Interviewer: The target is an Imm33-like domain-containing protein from Burkholderia, with this sequence: MVAIAFETLGKYPLHGERVVLSKGEKISWYFFCGGTAEQSRQFKPVHVAHLADVLPEVVRFLKMPPGSGFMIDSAGHEEIWVERDGGIEVMKIER

The starting design is a 65-residue minibinder: PQEYVGVEVDGKYYAIPVTPKGRFNLKDAIEVSKDEYERIYKKRGGVSPDRIEVLATHLKRYLNQ

Folding the sequences together gives this model.
């Protein structure tokens, strides 16, 4: 299961964040669109098997470890990062 | 020399240290004046507005923990 903020889809950037699970949590990946002006986001659960039908462009990031995130802008430019040890590390961007 | 990126969180301004390898050390962020934030903004290169939003979001979470 992943979480998608469906009302934000179609805006840019397209974000994904993989949170570290706490006890009782079952959803690690959160996908949403838009900048910080989109403060109110309602996430709905989606089965991973259906993700390619809804957001095919994020499927390749699913294997990244907890603490990872990515951002895809309107030109298709990608940034990928990992949060660890109180910091953000930007990974090499592939085109 | 130490590189910084400036962010605004809840009406306050912060300087986040950046290592030569591109690590943004949230744990070492310092609160700065608006004037210092603006100087950091003028000197910064290579950090998009979208990444600044991500950094501000993560710093906010870090400060609240």
């Amino acid at each position: 299961m992943v979480a998608i903020a469906f009302e934000t889809l179609g805006k840019y950037p397209l974000h994904g964040e993989r949170v570290v699970l706490s006890k009782g949590e079952k959803i690690s990946w959160y996908f949403f669109c838009g900048g910080t002006a989109e403060q109110s986001r309602q996430f709905k659960p989606v089965h991973v098997a259906h993700l390619a039908d809804v957001l095919p462009e994020v499927v390749r990031f699913l294997k990244m470890p907890p603490g990872s995130g990515f951002m895809i802008d309107s030109a298709g430019h990608e940034e990928i990062w990992v949060e660890r040890d109180g910091g953000i590390e930007v990974m090499k961007i592939e085109r | 020399p130490q590189e910084y990126v400036g962010v605004e969180v809840d009406g306050k301004y912060y300087a986040i240290p950046v290592t030569p390898k591109g690590r943004f050390n949230l744990k070492d962020a310092i609160e700065v004046s608006k004037d210092e934030y603006e100087r950091i903004y003028k000197k910064r290169g290579g950090v998009s507005p979208d990444r600044i939003e991500v950094l501000a979001t993560h710093l906010k979470r870090y400060l609240n923990q």

How does it sit?

Designer: Its third strand and the following loop run along target residues 84 to 90. Binder F24 pairs its backbone with target I88, binder L26 and K27 pair with target G86, and binder R23 forms a salt bridge with target E89. The binder's second helix lies across target M71, W81 and I88. These structures and all the binding changes come from a computer model's assessment, with nothing measured.

Interviewer: Each step is compared with the current lead, initially this design. What does F24V+D50Y+E53S do?

Designer: Predicted binding is greatly reduced. Originally, binder F24 rests against target I88 and V90, D50 against target P13 and M71, and E53 hydrogen-bonds to the backbone of target T36. The variant has no reliable placement, so I can't apportion blame.

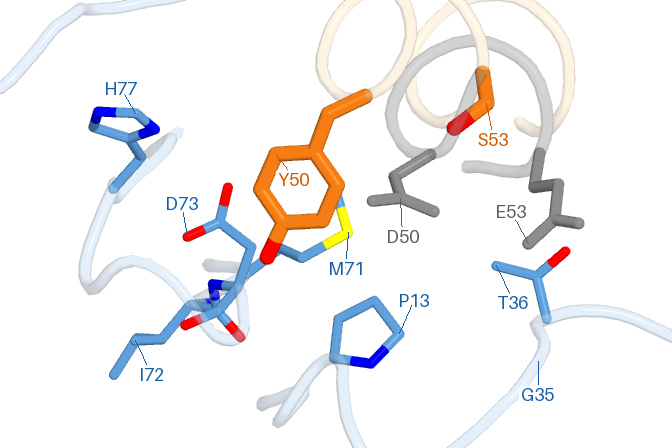
D50Y and E53S near target P13, T36 and M71, with old side chains gray, new ones orange and target residues blue. Dashes in these pictures mark polar contacts in a single prediction; the discussion ignores those that don't recur across predictions.

Interviewer: And G22N+R23F+D50Y?

Designer: It is less likely to bind, by the model. Phenylalanine cannot reproduce R23's salt bridge to target E89 or its hydrogen bonds to the target backbone at R84 and D85. That may contribute, but the new arrangement is uncertain.

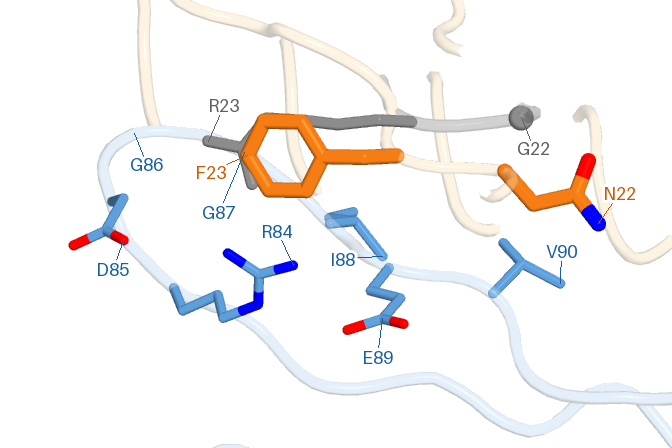
R23F and G22N beside target residues R84 through V90.

Interviewer: What about G22L alone?

Designer: Predicted binding drops sharply. Binder G22 only grazes target I88 and V90. Perhaps the strand needs glycine's small size or backbone freedom, though there is no dependable structure to confirm it.

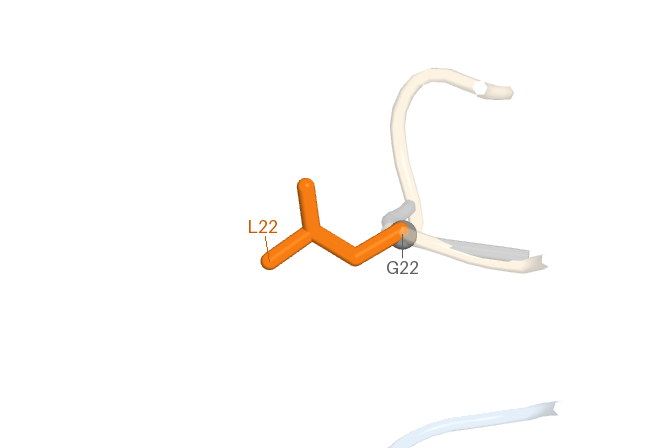
G22L, with the variant laid onto the earlier design's pose.

Interviewer: And D50Y alone?

Designer: The model makes it much less likely to bind. A bulky ring replaces the small aspartate beside target P13 and M71. This version of the binder may not accommodate it, but the new contacts are unresolved.

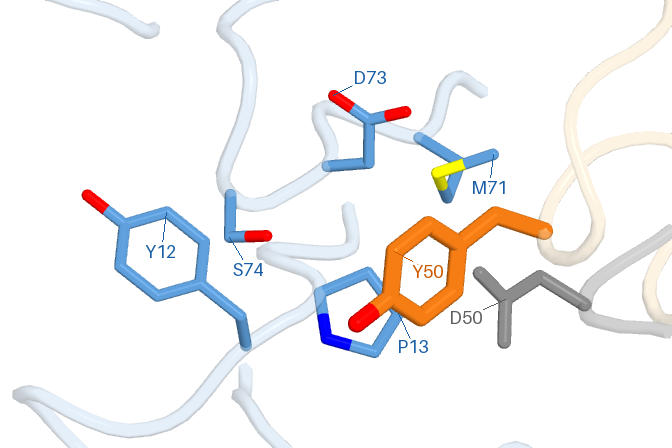
D50Y near target P13, M71 and D73.

Interviewer: How does R51V fare?

Designer: Predicted binding is essentially unchanged, and the swap isn't kept. Valine still touches target E79, but loses arginine's salt bridge to it and the contact with target V90. That suggests the salt bridge is dispensable.

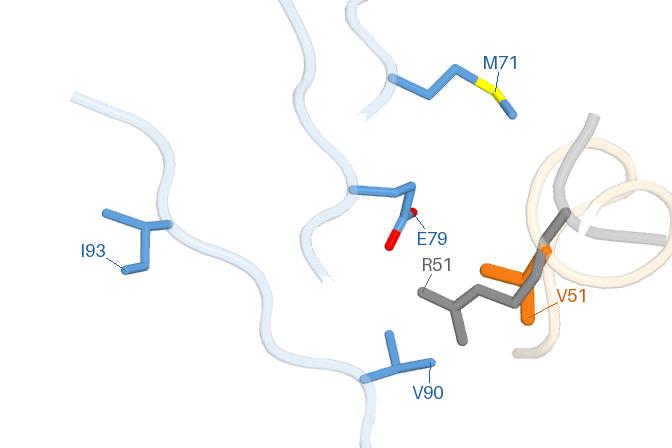
R51V near target M71, E79 and V90.

Interviewer: What happens with K27T+R51Y+E53Y?

Designer: There is a large reduction in predicted binding. The original residues meet target G86, E79 and T36, respectively. The tyrosines might crowd the helix face, but the model can't position this variant with confidence.

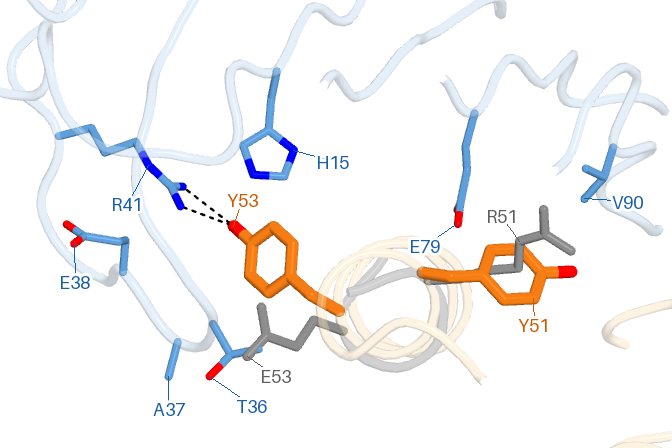
E53Y and R51Y near target T36, E79 and V90.

Interviewer: And L55A?

Designer: Binding becomes far less likely, by the model. Binder L55 leans on target I88, and alanine is probably too short to maintain that hydrophobic contact. No trustworthy complex emerges to check this.

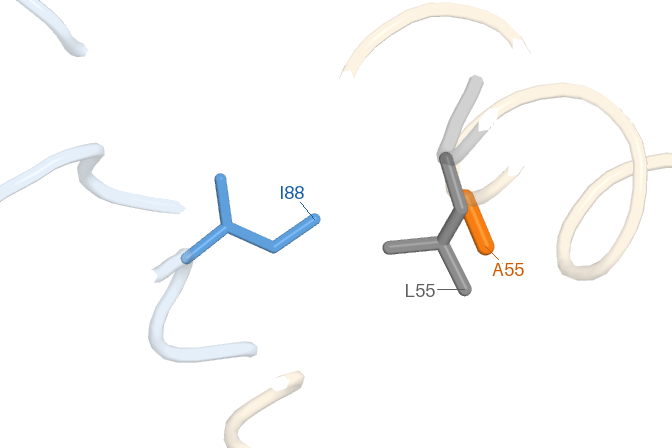
L55A beside target I88.

Interviewer: What about F24L+S48A+V54I?

Designer: Predicted binding is reduced. In the current lead, F24 covers target I88 and V90, S48 skims target E79, and V54 sits against target M71 and W81. Even conservative swaps could disturb that fit, though the variant's placement is too uncertain to say which does.

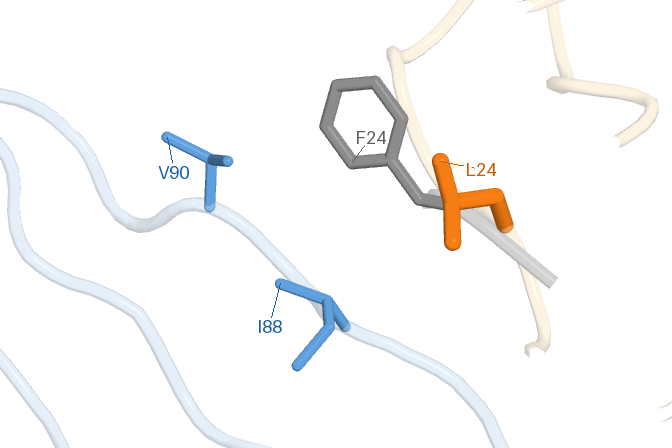
F24L near target I88 and V90, laid onto the earlier design's pose.

Interviewer: And F24V+N25Y+D50M?

Designer: It is much less likely to bind, by the model. It removes F24's ring, enlarges binder N25, which only brushes target G86 and G87, and takes the charge from position 50. Without a settled complex, the cause stays open.

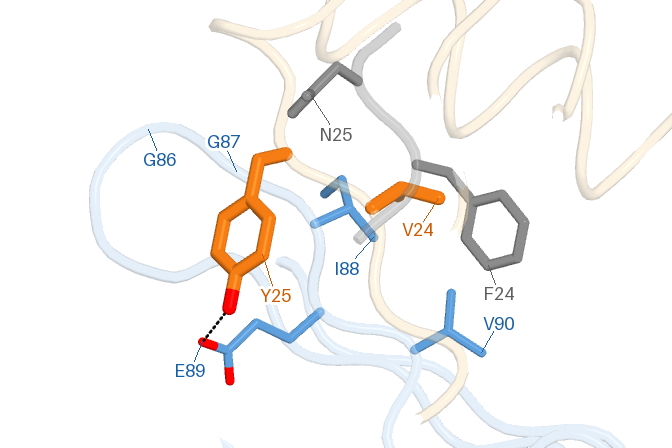
F24V and N25Y along target G86 through V90.

Interviewer: What does F24V do by itself?

Designer: It greatly reduces predicted binding. The geometry is again uncertain, but a short, branched valine presumably cannot replace the ring against target I88 and V90. This swap could suffice to explain the earlier combinations containing it.

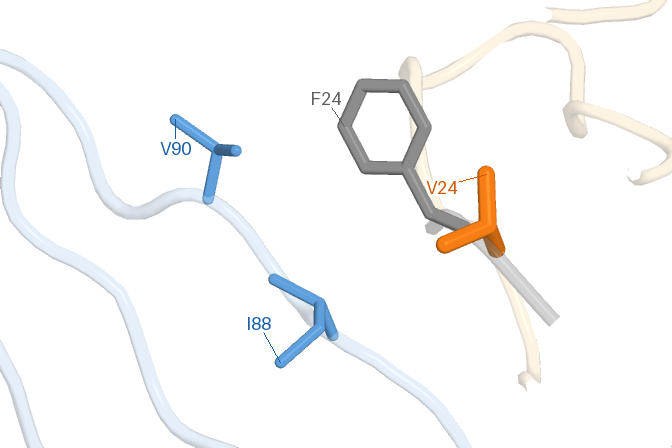
F24V near target I88 and V90, overlaid on the earlier design's pose.

Interviewer: How about E53D?

Designer: Predicted binding is greatly improved, and this becomes the current lead. Aspartate retains glutamate's contacts with target G35 and T36, including the hydrogen bond to T36's backbone, and adds further hydrogen bonding to T36. The charge is the same, so the shorter reach probably suits this site better.

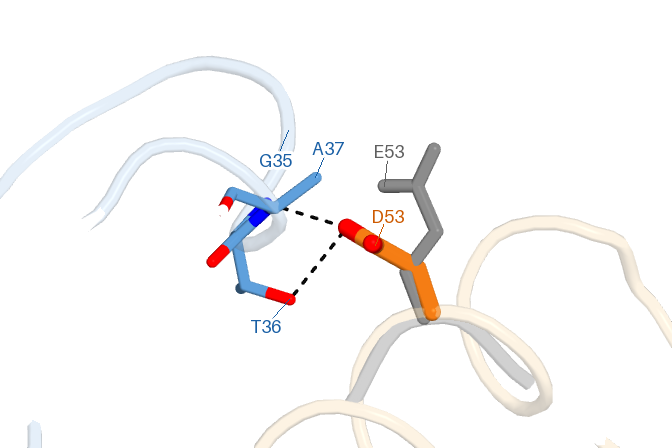
E53D beside target G35, T36 and A37.

Interviewer: With D53 in place, what does D50Y do?

Designer: Predicted binding falls steeply. Aspartate's contact with target P13 and M71 gives way to no clear arrangement. Evidently D53 alone doesn't make tyrosine acceptable.

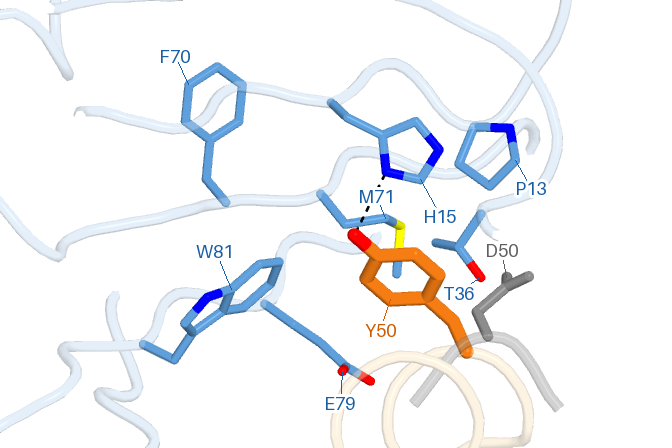
D50Y near target P13, H15, M71 and W81.

Interviewer: And G6A+D50Y+R51M?

Designer: This is more likely to bind, by the model, and all three swaps carry forward. Binder Y50 leaves target P13, nestles among H15, M71, E79 and W81, and hydrogen-bonds to W81. Binder M51 trades the salt bridge with target E79 for contact with W81. Binder position 6 has no consistent target contact before or after.

Elsewhere, binder S48 gains a hydrogen bond to target E79, and binder H58 settles against target W81 and E83. Meanwhile F24 loses target V90, and D53 loses some hydrogen bonding to target T36. Replacing arginine may make room for tyrosine, but this step doesn't separate that from an effect of G6A.

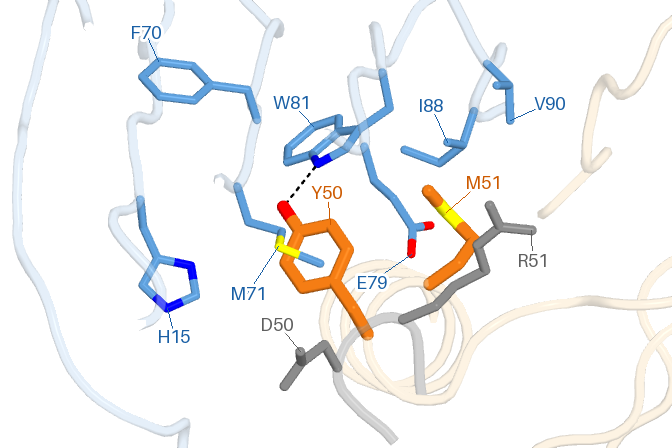
D50Y and R51M among target H15, M71, E79 and W81.

Interviewer: What does F24S do to that design?

Designer: Predicted binding is reduced. Serine preserves the backbone pairing with target I88 but loses the side-chain packing there, and binder K27 no longer rests against target G86. The ring apparently supplies something that strand pairing alone cannot.

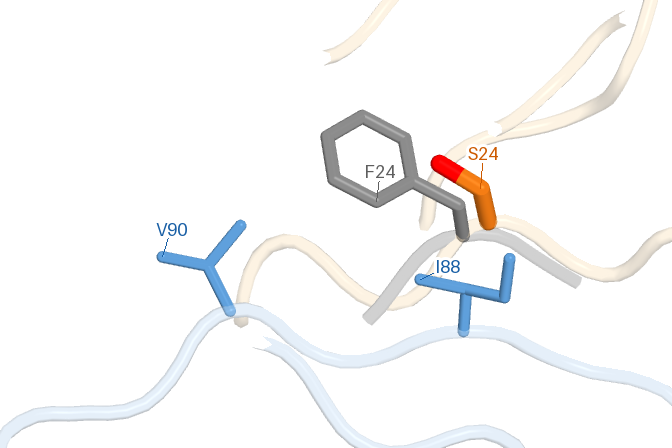
F24S near target I88 and V90.

Interviewer: And L26H?

Designer: Predicted binding improves, making this the current lead. Leucine paired with the backbone of target G86 and touched I88. Histidine does both, also reaches target E83, G86 and G87, and adds a hydrogen bond to G86's backbone. A polar ring plausibly suits this glycine-rich turn, although binder H58 loses its hydrogen bond to target E83.

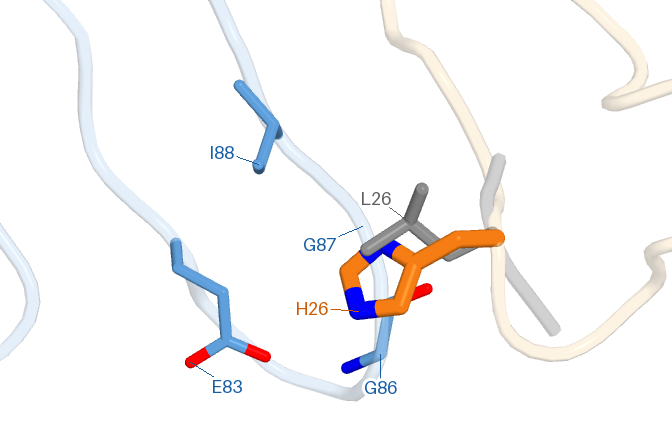
L26H beside target E83, G86, G87 and I88.

Interviewer: How does G22A fare?

Designer: It is far less likely to bind, by the model. Where glycine only grazed target I88, alanine gains backbone pairing with target V90, which binder M51 now touches too. However, binder R23 loses its hydrogen bonds to the target backbone at R84 and D85, and its contact with G87. I infer that the strand shifts at R23's expense.

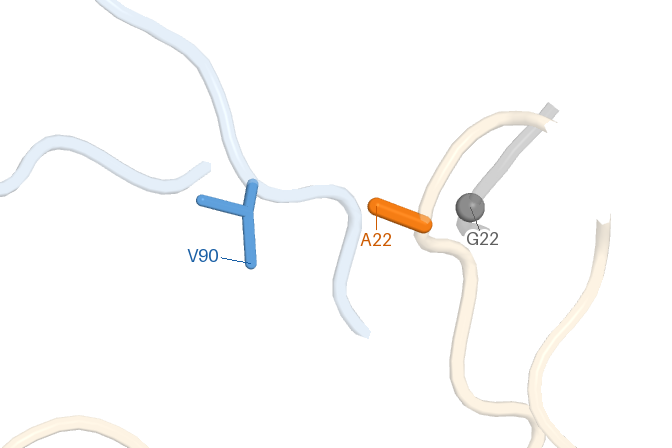
G22A beside target V90.

Interviewer: Which design comes out best overall?

Designer: The one carrying G6A+L26H+D50Y+R51M+E53D, whose interface is confidently modelled and whose predicted binding is greatly improved over the start. Its sequence is: PQEYVAVEVDGKYYAIPVTPKGRFNHKDAIEVSKDEYERIYKKRGGVSPYMIDVLATHLKRYLNQ

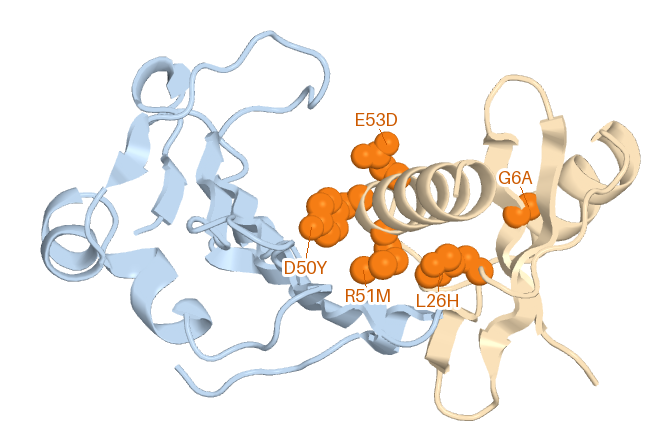
The final complex, with the target pale blue, the binder pale orange and side chains that differ from the start as orange spheres.

Interviewer: So what does this target want from a binder?

Designer: The predictions favor backbone pairing with target G86 and I88, supported by particular binder residues: glycine at 22, arginine at 23 facing target E89, phenylalanine at 24, and a hydrogen-bonding histidine at 26. F24's ring seems useful in earlier designs, though only its backbone contact persists in the final one.

On the helix, they favor covering target W81 and I88 with Y50, M51, V54, L55 and H58, while R61 pairs with target E17. Aspartate is preferred to glutamate at 53, although its contacts with target T36 are no longer evident in the final interface.

They argue against adding a side chain at 22, shrinking 24 or 55, or introducing Y50 alone. That tyrosine is favored only alongside M51 and A6, so judge a swap together with the rest of its sequence.